The target is a DUF4286 domain-containing protein from Barnesiella, and the sequence used here may represent a single domain of it. The binding site combines a helical surface, carrying both charged and nonpolar side chains, with neighboring strands.

Target sequence: MIIFNTTYHADNARKDEFIDWLKESYIPTVVEHGLLREPQLTRIFADNEDEGTSLSLQFKSPDTESLERWHEECGEALLAEMQKRFGDQVLGFSTLLEVIDL

The binder is an antibody Fv, which starts as: VH: QVQLQQSDAELVKPGASVKISCKASGYISNEQSIHWAKQKPEQGLEWIGYIVALFEKSKYNEKFKGKATLTADKSSSTAYMQLNSLTSEDSAVYFCKRGFFDHWGQGTTLTVSS VL: DIQMTQSPASLSVSVGETVTITCRASENIKNKLAWYQQKQGKSPQLLVYAASNLADGVPSRFSGSGSGTQYSLKINSLQSEDFGSYYCQHYLSRVWTFGGGTRLEIK

This is the structural model for those sequences.
């Protein structure tokens, strides 16, 4: 089980629009594609919230192969749309997390 | 607005190796693919392969397996292409490109001359 | 491998004319087609993606169309800055293939 995490930093002037776009377009598109599931969107508490808003968006993937296939078929096109809409007002960095059973 | 900056032109002898860099500036996401293409003088574009730093994975056009090696630095948004066993057929301009974004690098001219 | 057959290979036309360049894929590429313009000594510039979507800043005189295996780039009322080379590219997957190119020259 892999968690695909992306940490976003959004300008405060655009953060509500970005969150709405994630909820109304990005997340539904990912879920409809069918390889990633269980979206979770969270706000990250930060010391410098005057400079922007930090968010974490996570999805679960059964394995790295499924995530790579999703990225090729769907994810990179969504990232291109995000950049077109928000430009440098939204920055992102992705990490892969492996679930360790407790 | 976002630019891909490639390393300077190279003049090398046959049999040598060269490493060309491609550094993204501006908006950066480590999940974007970096593609490489070759263009010989007054000829078309030929796709070499891609790398995605997030997955540490690359894929090659069959013609370039063994010729080209793609690597990336996860933290610096820099991709690299190493070309081995150079011949005059490798003399070309090499471009990098970020995924579906509309930016190509400026190109790196490689001249292989005996 | 998906082959891309681009025609014509070259075209000599006057400013103000309308030009159509075609690209045929060897199999259905599901509108995953891009068009590029390249000026001599410069990097390629994206004109069209997803068969018909204009990239940012591209003049409305450019249009892309087609589906399946047949695609076209149309340039209405050609301007002097439109001369150069044009390439189609499929991106059905991350394995890309370019068309052979079309050199557009002043008549």
């Amino acid at each position: 089980m892999i968690i695909f995490n992306t940490t976003y930093h959004a300008d405060n002037a655009r953060k509500d629009e970005f969150i709405d776009w994630l909820k109304e377009s990005y997340i539904p598109t990912v879920v409809e594609h069918g390889l990633l599931r269980e979206p979770q969107l969270t706000r990250i508490f930060a010391d410098n919230e005057d400079e922007g808003t930090s968010l974490s968006l996570q999805f679960k993937s059964p394995d790295t192969e499924s995530l790579e296939r999703w990225h090729e078929e769907c994810g990179e096109a969504l990232l291109a749309e995000m950049q077109k809409r928000f430009g440098d007002q939204v920055l992102g960095f992705s990490t892969l997390l492996e679930v360790i059973d407790l | 607005q976002v630019q891909l900056q490639q390393s300077d032109a190279e003049l090398v002898k046959p049999g040598a190796s060269v490493k060309i860099s491609c550094k993204a500036s501006g908006y950066i996401s480590n999940e974007q693919s970096i593609h490489w293409a070759k263009q010989k003088p007054e000829q078309g574009l030929e796709w070499i392969g891609y790398i995605v730093a997030l997955f540490e994975k690359s894929k090659y056009n069959e013609k370039f397996k063994g010729k080209a090696t793609l690597t990336a630095d996860k933290s610096s948004s820099t991709a690299y292409m190493q070309l081995n066993s150079l011949t005059s057929e490798d003399s070309a301009v090499y471009f990098c490109k970020r995924g579906f974004f509309d930016h190509w690098g400026q190109g790196t001219t490689l001249t292989v001359s005996s | 491998d998906i082959q891309m057959t681009q025609s014509p290979a070259s075209l000599s036309v006057s400013v103000g004319e309308t030009v159509t360049i075609t690209c045929r894929a060897s199999e259905n590429i599901k509108n995953k087609l891009a068009w590029y313009q390249q000026k001599q000594g410069k990097s390629p510039q994206l004109l069209v993606y997803a068969a018909s979507n204009l990239a940012d800043g591209v003049p409305s005189r450019f249009s892309g169309s087609g589906s399946g295996t047949q695609y076209s780039l149309k340039i209405n009322s050609l301007q002097s800055e439109d001369f150069g080379s044009y390439y189609c590219q499929h991106y059905l997957s991350r394995v890309w293939t370019f068309g052979g190119g079309t050199r557009l020259e002043i008549k």

Each claim about binding is a prediction drawn from a scored model of the interface, and the structures too are computed, not measured. Numbering runs sequentially along each chain, without an antibody numbering scheme. Binder residues are marked heavy or light, and unmarked residues belong to the target. Each candidate is compared with the template, the best design so far.

The first candidate, heavy F55→Y/heavy F101→M/light S93→D, ranks about level with the starting design, which remains the template. In CDR-H2, tyrosine gains a hydrogen bond to H71 and touches T64 but leaves L96. In CDR-H3, methionine keeps A80 while losing L79 and Q83, and the CDR-L3 aspartate sits near the like-charged E72. Gains and losses may cancel.

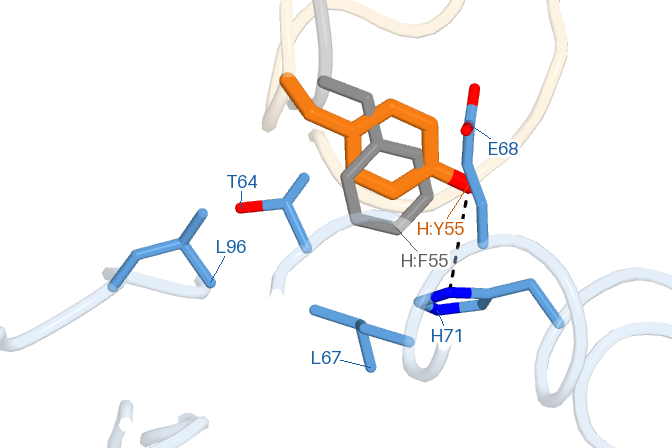
Heavy F55→Y beside T64, L67, E68, H71 and L96, with the old side chain gray, the new one orange and target residues blue. Dashes in these pictures mark polar contacts in a single prediction; the text counts only contacts that most of the models share.

Heavy F55→I/R98→W/F101→K ranks far lower. No reliable pose emerges, so the cause is uncertain. The candidate removes aromatic rings that pack against the helices and adds bulk at heavy 98, which only grazed Q83.

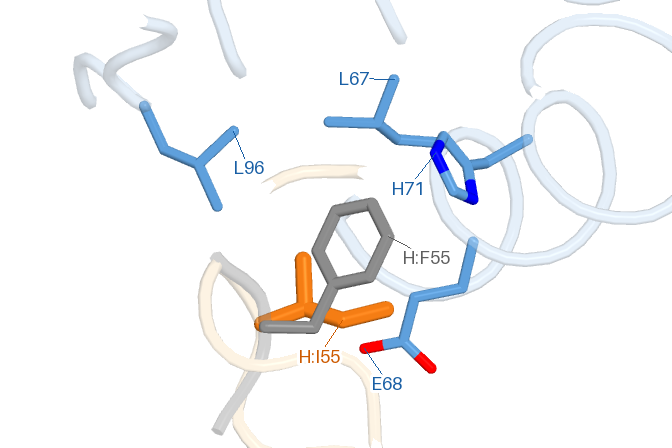
Heavy F55→I, laid onto the template's pose, with L67, E68, H71 and L96.

With heavy N30→Y/K57→E, predicted affinity is much lower. Heavy N30, in CDR-H1, had rested on F93 and S94 and hydrogen-bonded to the S94 backbone. The binder now docks differently, with tyrosine against Y8, M82, L91 and G92 and bonded to the V90 backbone. The ring may be too large for the original spot, and glutamate may be repelled by E68.

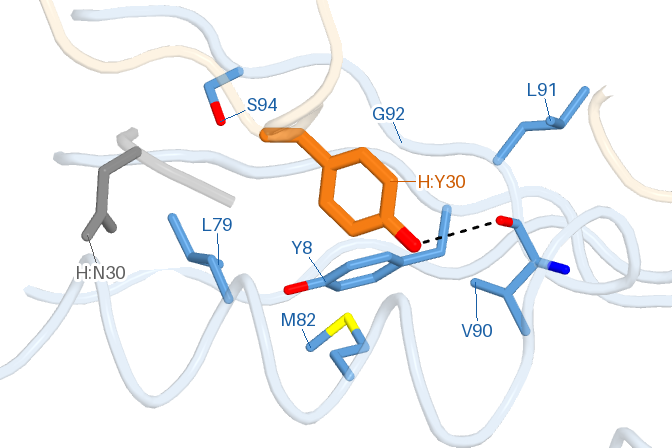
Heavy N30→Y, with the old binder laid onto the new pose, near Y8, M82, V90, L91, G92 and S94.

Heavy Q32→W/F55→I is predicted to bind more weakly. Tryptophan spreads over E76, L79 and A80 but forfeits glutamine's hydrogen bond to Q83. Isoleucine reaches only E68, whereas phenylalanine also covered L67, H71 and L96, so a short, branched side chain seems to underfill this space.

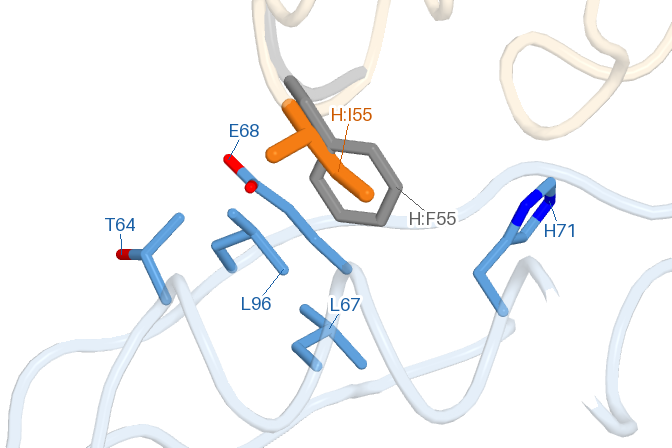
Heavy F55→I among T64, L67, E68, H71 and L96.

Heavy Y27→K/N30→W/F100→V is inferior by the score. Lysine retains L91 but drops Q83 and V90, tryptophan merely brushes F93 and loses the S94 backbone bond, and valine falls away from E76. Any of these losses could contribute.

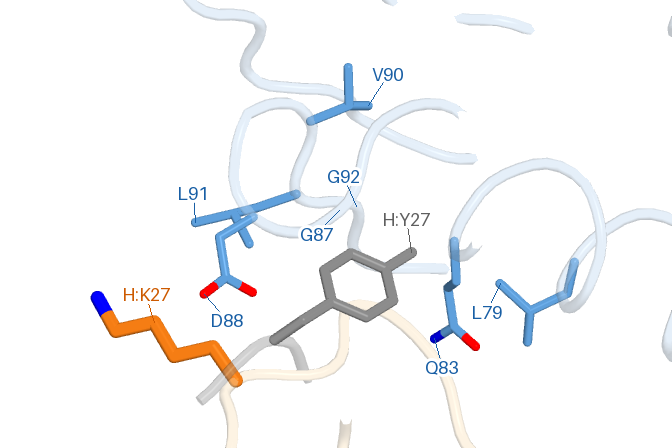
Heavy Y27→K near Q83, V90, L91 and G92.

For heavy E31→L/L54→S/F55→Y, predicted affinity is far lower, and the model cannot place the binder with confidence. Heavy E31 had lain against H71 and L79, and heavy L54 against F4, S94, T95 and L96. Since the tyrosine was tolerated earlier, suspicion falls on the other mutations, including a serine too small to cover that strand patch.

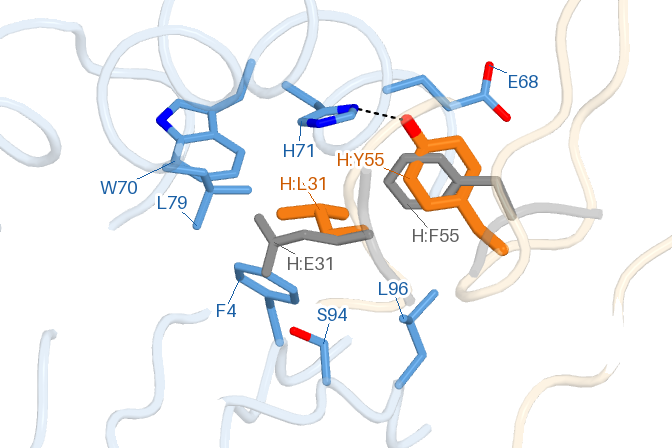
Heavy E31→L/F55→Y with F4, E68, H71, L79 and L96.

Light S93→G/R94→L ranks higher and becomes the template. In CDR-L3, arginine had formed a salt bridge with E76 and a hydrogen bond to H71. Leucine simply packs on E72 and E76, while glycine makes no lasting contact. Exposed salt bridges compete with water and can be worth little, although these contacts alone do not explain the gain.

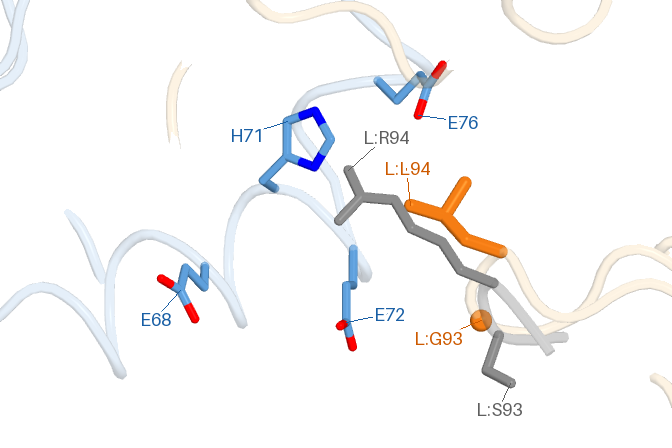
Light S93→G/R94→L facing E68, H71, E72 and E76.

Heavy N30→Y/Y50→R is predicted to bind much more weakly, and its pose is unresolved. It again replaces the asparagine bonded to S94, and it removes the CDR-H2 tyrosine that hydrogen-bonded to E72. Arginine might look well matched to that glutamate, but this combination gives no sign of a benefit.

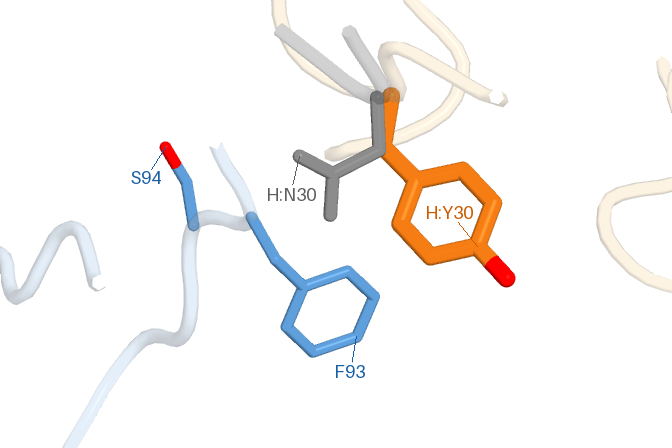
Heavy N30→Y beside F93 and S94.

Heavy L54→F/K57→H is greatly inferior by the score. Phenylalanine touches the same strand residues as leucine, though perhaps with a poorer fit. The clearer change is at heavy 57, where lysine forms a salt bridge with E68 in this template and the shorter, mostly neutral histidine hardly reaches it.

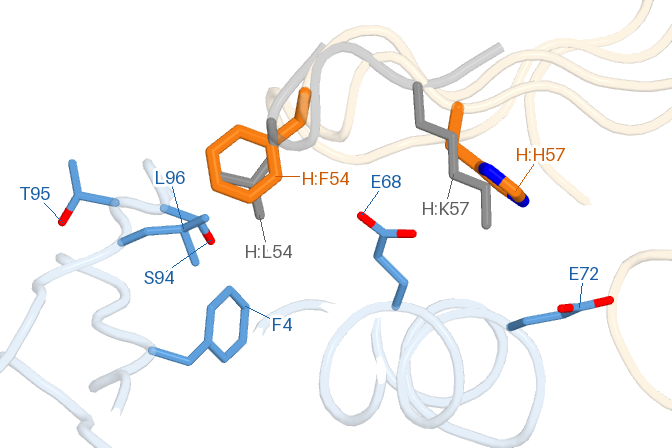
Heavy L54→F/K57→H with F4, E68, S94, T95 and L96.

The next candidate, heavy S29→K/L54→I, ranks much lower. Serine had nestled against L79, whereas lysine only skims the surface. Isoleucine, branching closer to the backbone than leucine, loses F4. Nearby, heavy E31 gains a bond to S94 but stops packing on H71, and heavy Y27 loses its G92 backbone bond, suggesting that CDR-H1 is disturbed.

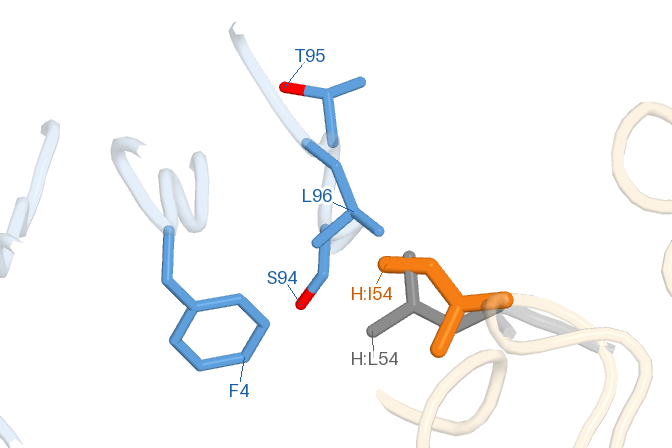
Heavy L54→I against F4, S94, T95 and L96.

Predicted affinity is also far lower for heavy S29→T/N30→S, which yields no dependable pose. These look like mild mutations, but threonine adds a methyl group beside L79, and serine may be too short to reach the S94 backbone.

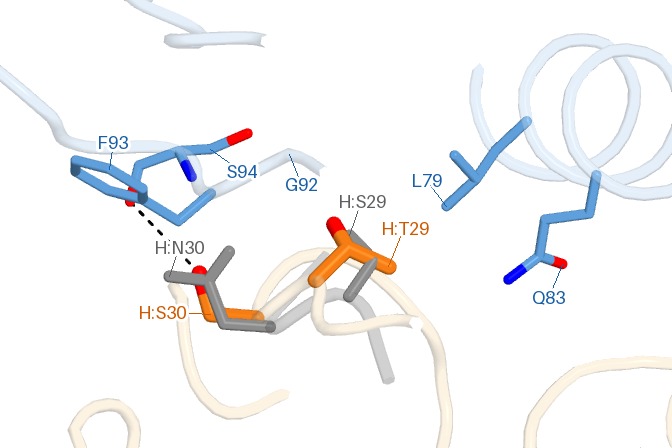
Heavy S29→T/N30→S near L79, F93 and S94.

Heavy E31→D/K57→V is predicted to bind far more weakly. Aspartate preserves the charge and the backbone hydrogen bond to H71 but loses glutamate's packing on H71 and L79, so length probably matters here. Valine gives up the E68 salt bridge, and heavy L54 slips off T95.

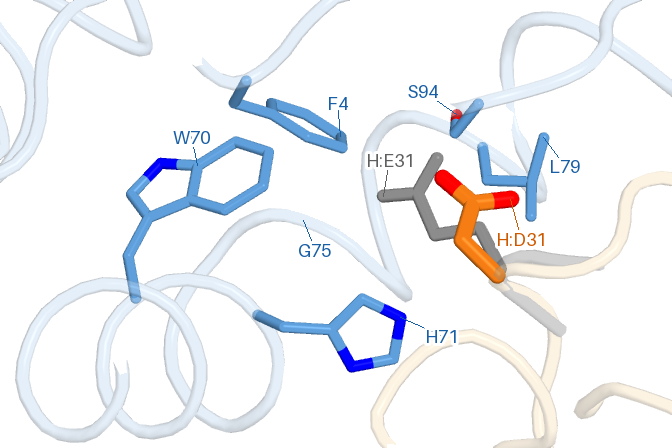
Heavy E31→D with H71, L79 and S94.

Heavy I28→V/S58→A/F101→Y is superior by the score and takes over as the template. Heavy 28 and 58 make no stable target contact before or after. At heavy 101, phenylalanine was touching only A80, and tyrosine extends to K84. That reach is a plausible source of the gain, though the other mutations could affect loop shape.

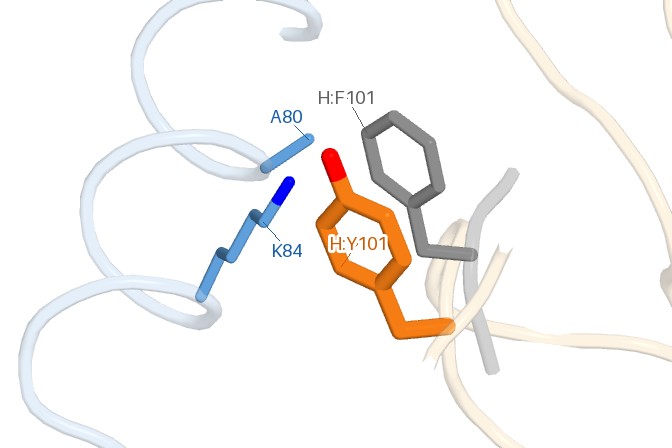
Heavy F101→Y beside A80 and K84.

With heavy Y27→A/V52→E, the design ranks far lower and has no trustworthy pose. Alanine removes a long side chain that lay on L91 and G92. Glutamate puts a charge where valine packed on H71, perhaps unfavorably close to the helix's own glutamates.

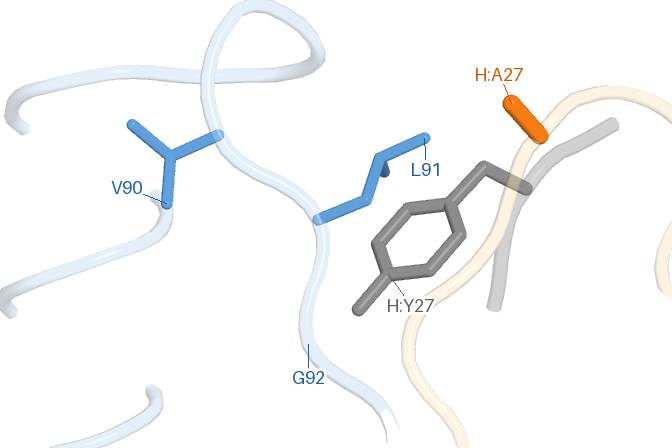
Heavy Y27→A near V90, L91 and G92.

Heavy E56→D/F100→L leaves predicted affinity essentially unchanged, and the template stays. Neither position holds a steady contact in this comparison, which may explain the tolerance.

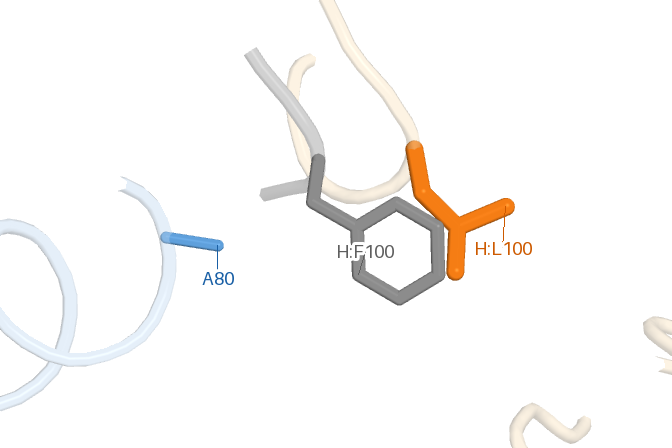
Heavy F100→L near A80.

Heavy Y27→R/light G93→R is predicted to bind more tightly and becomes the template. The heavy arginine keeps L91 but loses the packing and backbone bond at G92, while the light arginine only grazes E72. Added positive charge may suit this acidic target, but the contacts offer no clear explanation, and lysine at heavy 27 was part of a lower-ranking candidate.

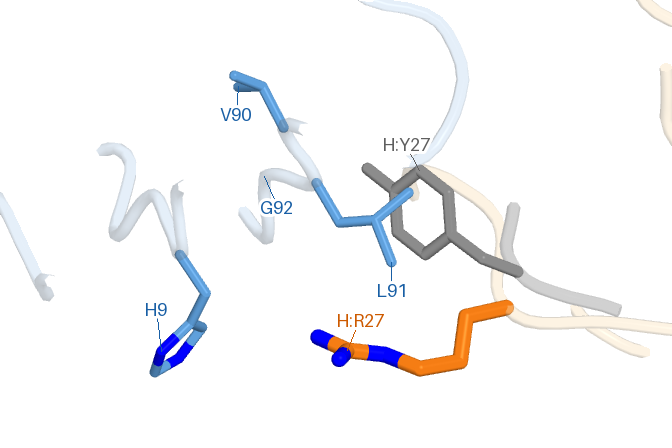
Heavy Y27→R with H9, V90, L91 and G92.

Heavy S29→G/S33→Q/Y101→L ranks much lower. Glycine leaves L79, and leucine scarcely meets A80 and K84. In CDR-H1, heavy S33 had hydrogen-bonded to E76 through both backbone and side chain, whereas glutamine only packs there. The bond from heavy Q32 to Q83 also disappears, consistent with a loosened loop.

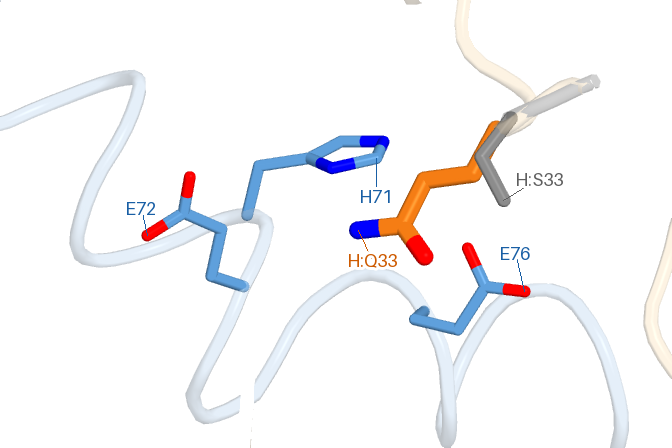
Heavy S33→Q facing H71, E72 and E76.

Heavy S33→N/K59→Y is far inferior by the score, with no settled pose. Asparagine may be too bulky to reproduce serine's bonds to E76, and tyrosine cannot replace the salt bridge from heavy K59, in CDR-H2, to E72.

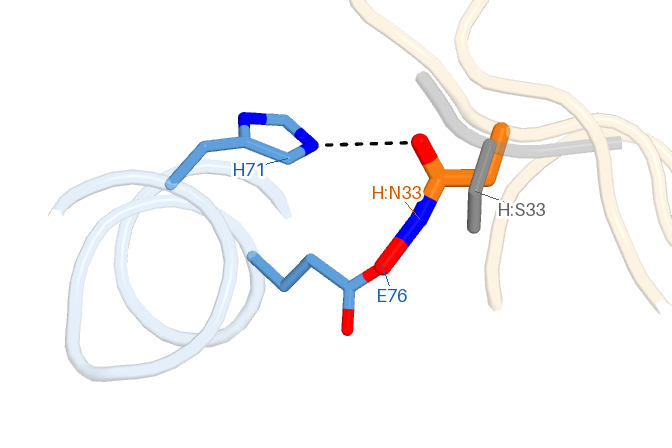
Heavy S33→N beside H71 and E76.

The best design overall carries heavy Y27→R/I28→V/S58→A/F101→Y and light S93→R/R94→L. It ranks far higher than the start, and its modeled interface is confident.

Final sequence: VH: QVQLQQSDAELVKPGASVKISCKASGRVSNEQSIHWAKQKPEQGLEWIGYIVALFEKAKYNEKFKGKATLTADKSSSTAYMQLNSLTSEDSAVYFCKRGFYDHWGQGTTLTVSS VL: DIQMTQSPASLSVSVGETVTITCRASENIKNKLAWYQQKQGKSPQLLVYAASNLADGVPSRFSGSGSGTQYSLKINSLQSEDFGSYYCQHYLRLVWTFGGGTRLEIK

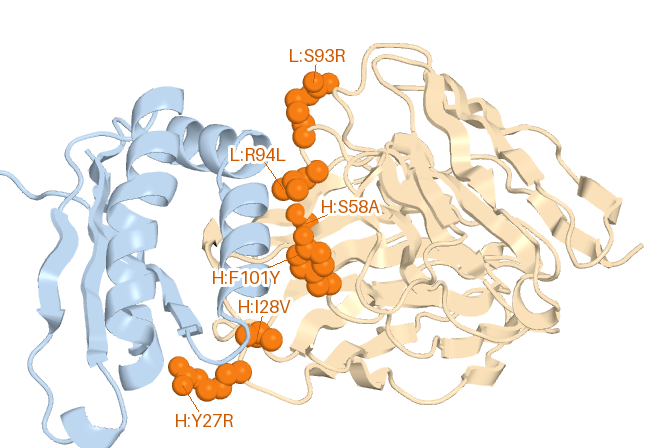
The final complex, with the target pale blue, the binder pale orange and side chains that differ from the start as orange spheres.

For this target, the predictions favor a closely fitted CDR-H1: small heavy S29 against L79, heavy N30 bonded to the S94 backbone, heavy E31 long enough to pack on H71 and L79, and polar heavy Q32 and S33 bonded to Q83 and E76. In CDR-H2 they favor leucine at heavy 54 on the strands, an aromatic ring at heavy 55 near L67 and H71, nonpolar heavy V52 on H71, and lysines at heavy 57 and 59 opposite E68 and E72.

The higher-ranking changes lie around this core, including arginine at heavy 27 on L91, tyrosine at heavy 101 reaching K84, and leucine at light 94 over E72 and E76. Because mutations came in groups, each preference remains an inference. The predictions argue against resizing heavy 29 through 33, reshaping heavy 54, shrinking heavy 55, or removing the lysines that meet the target's glutamates.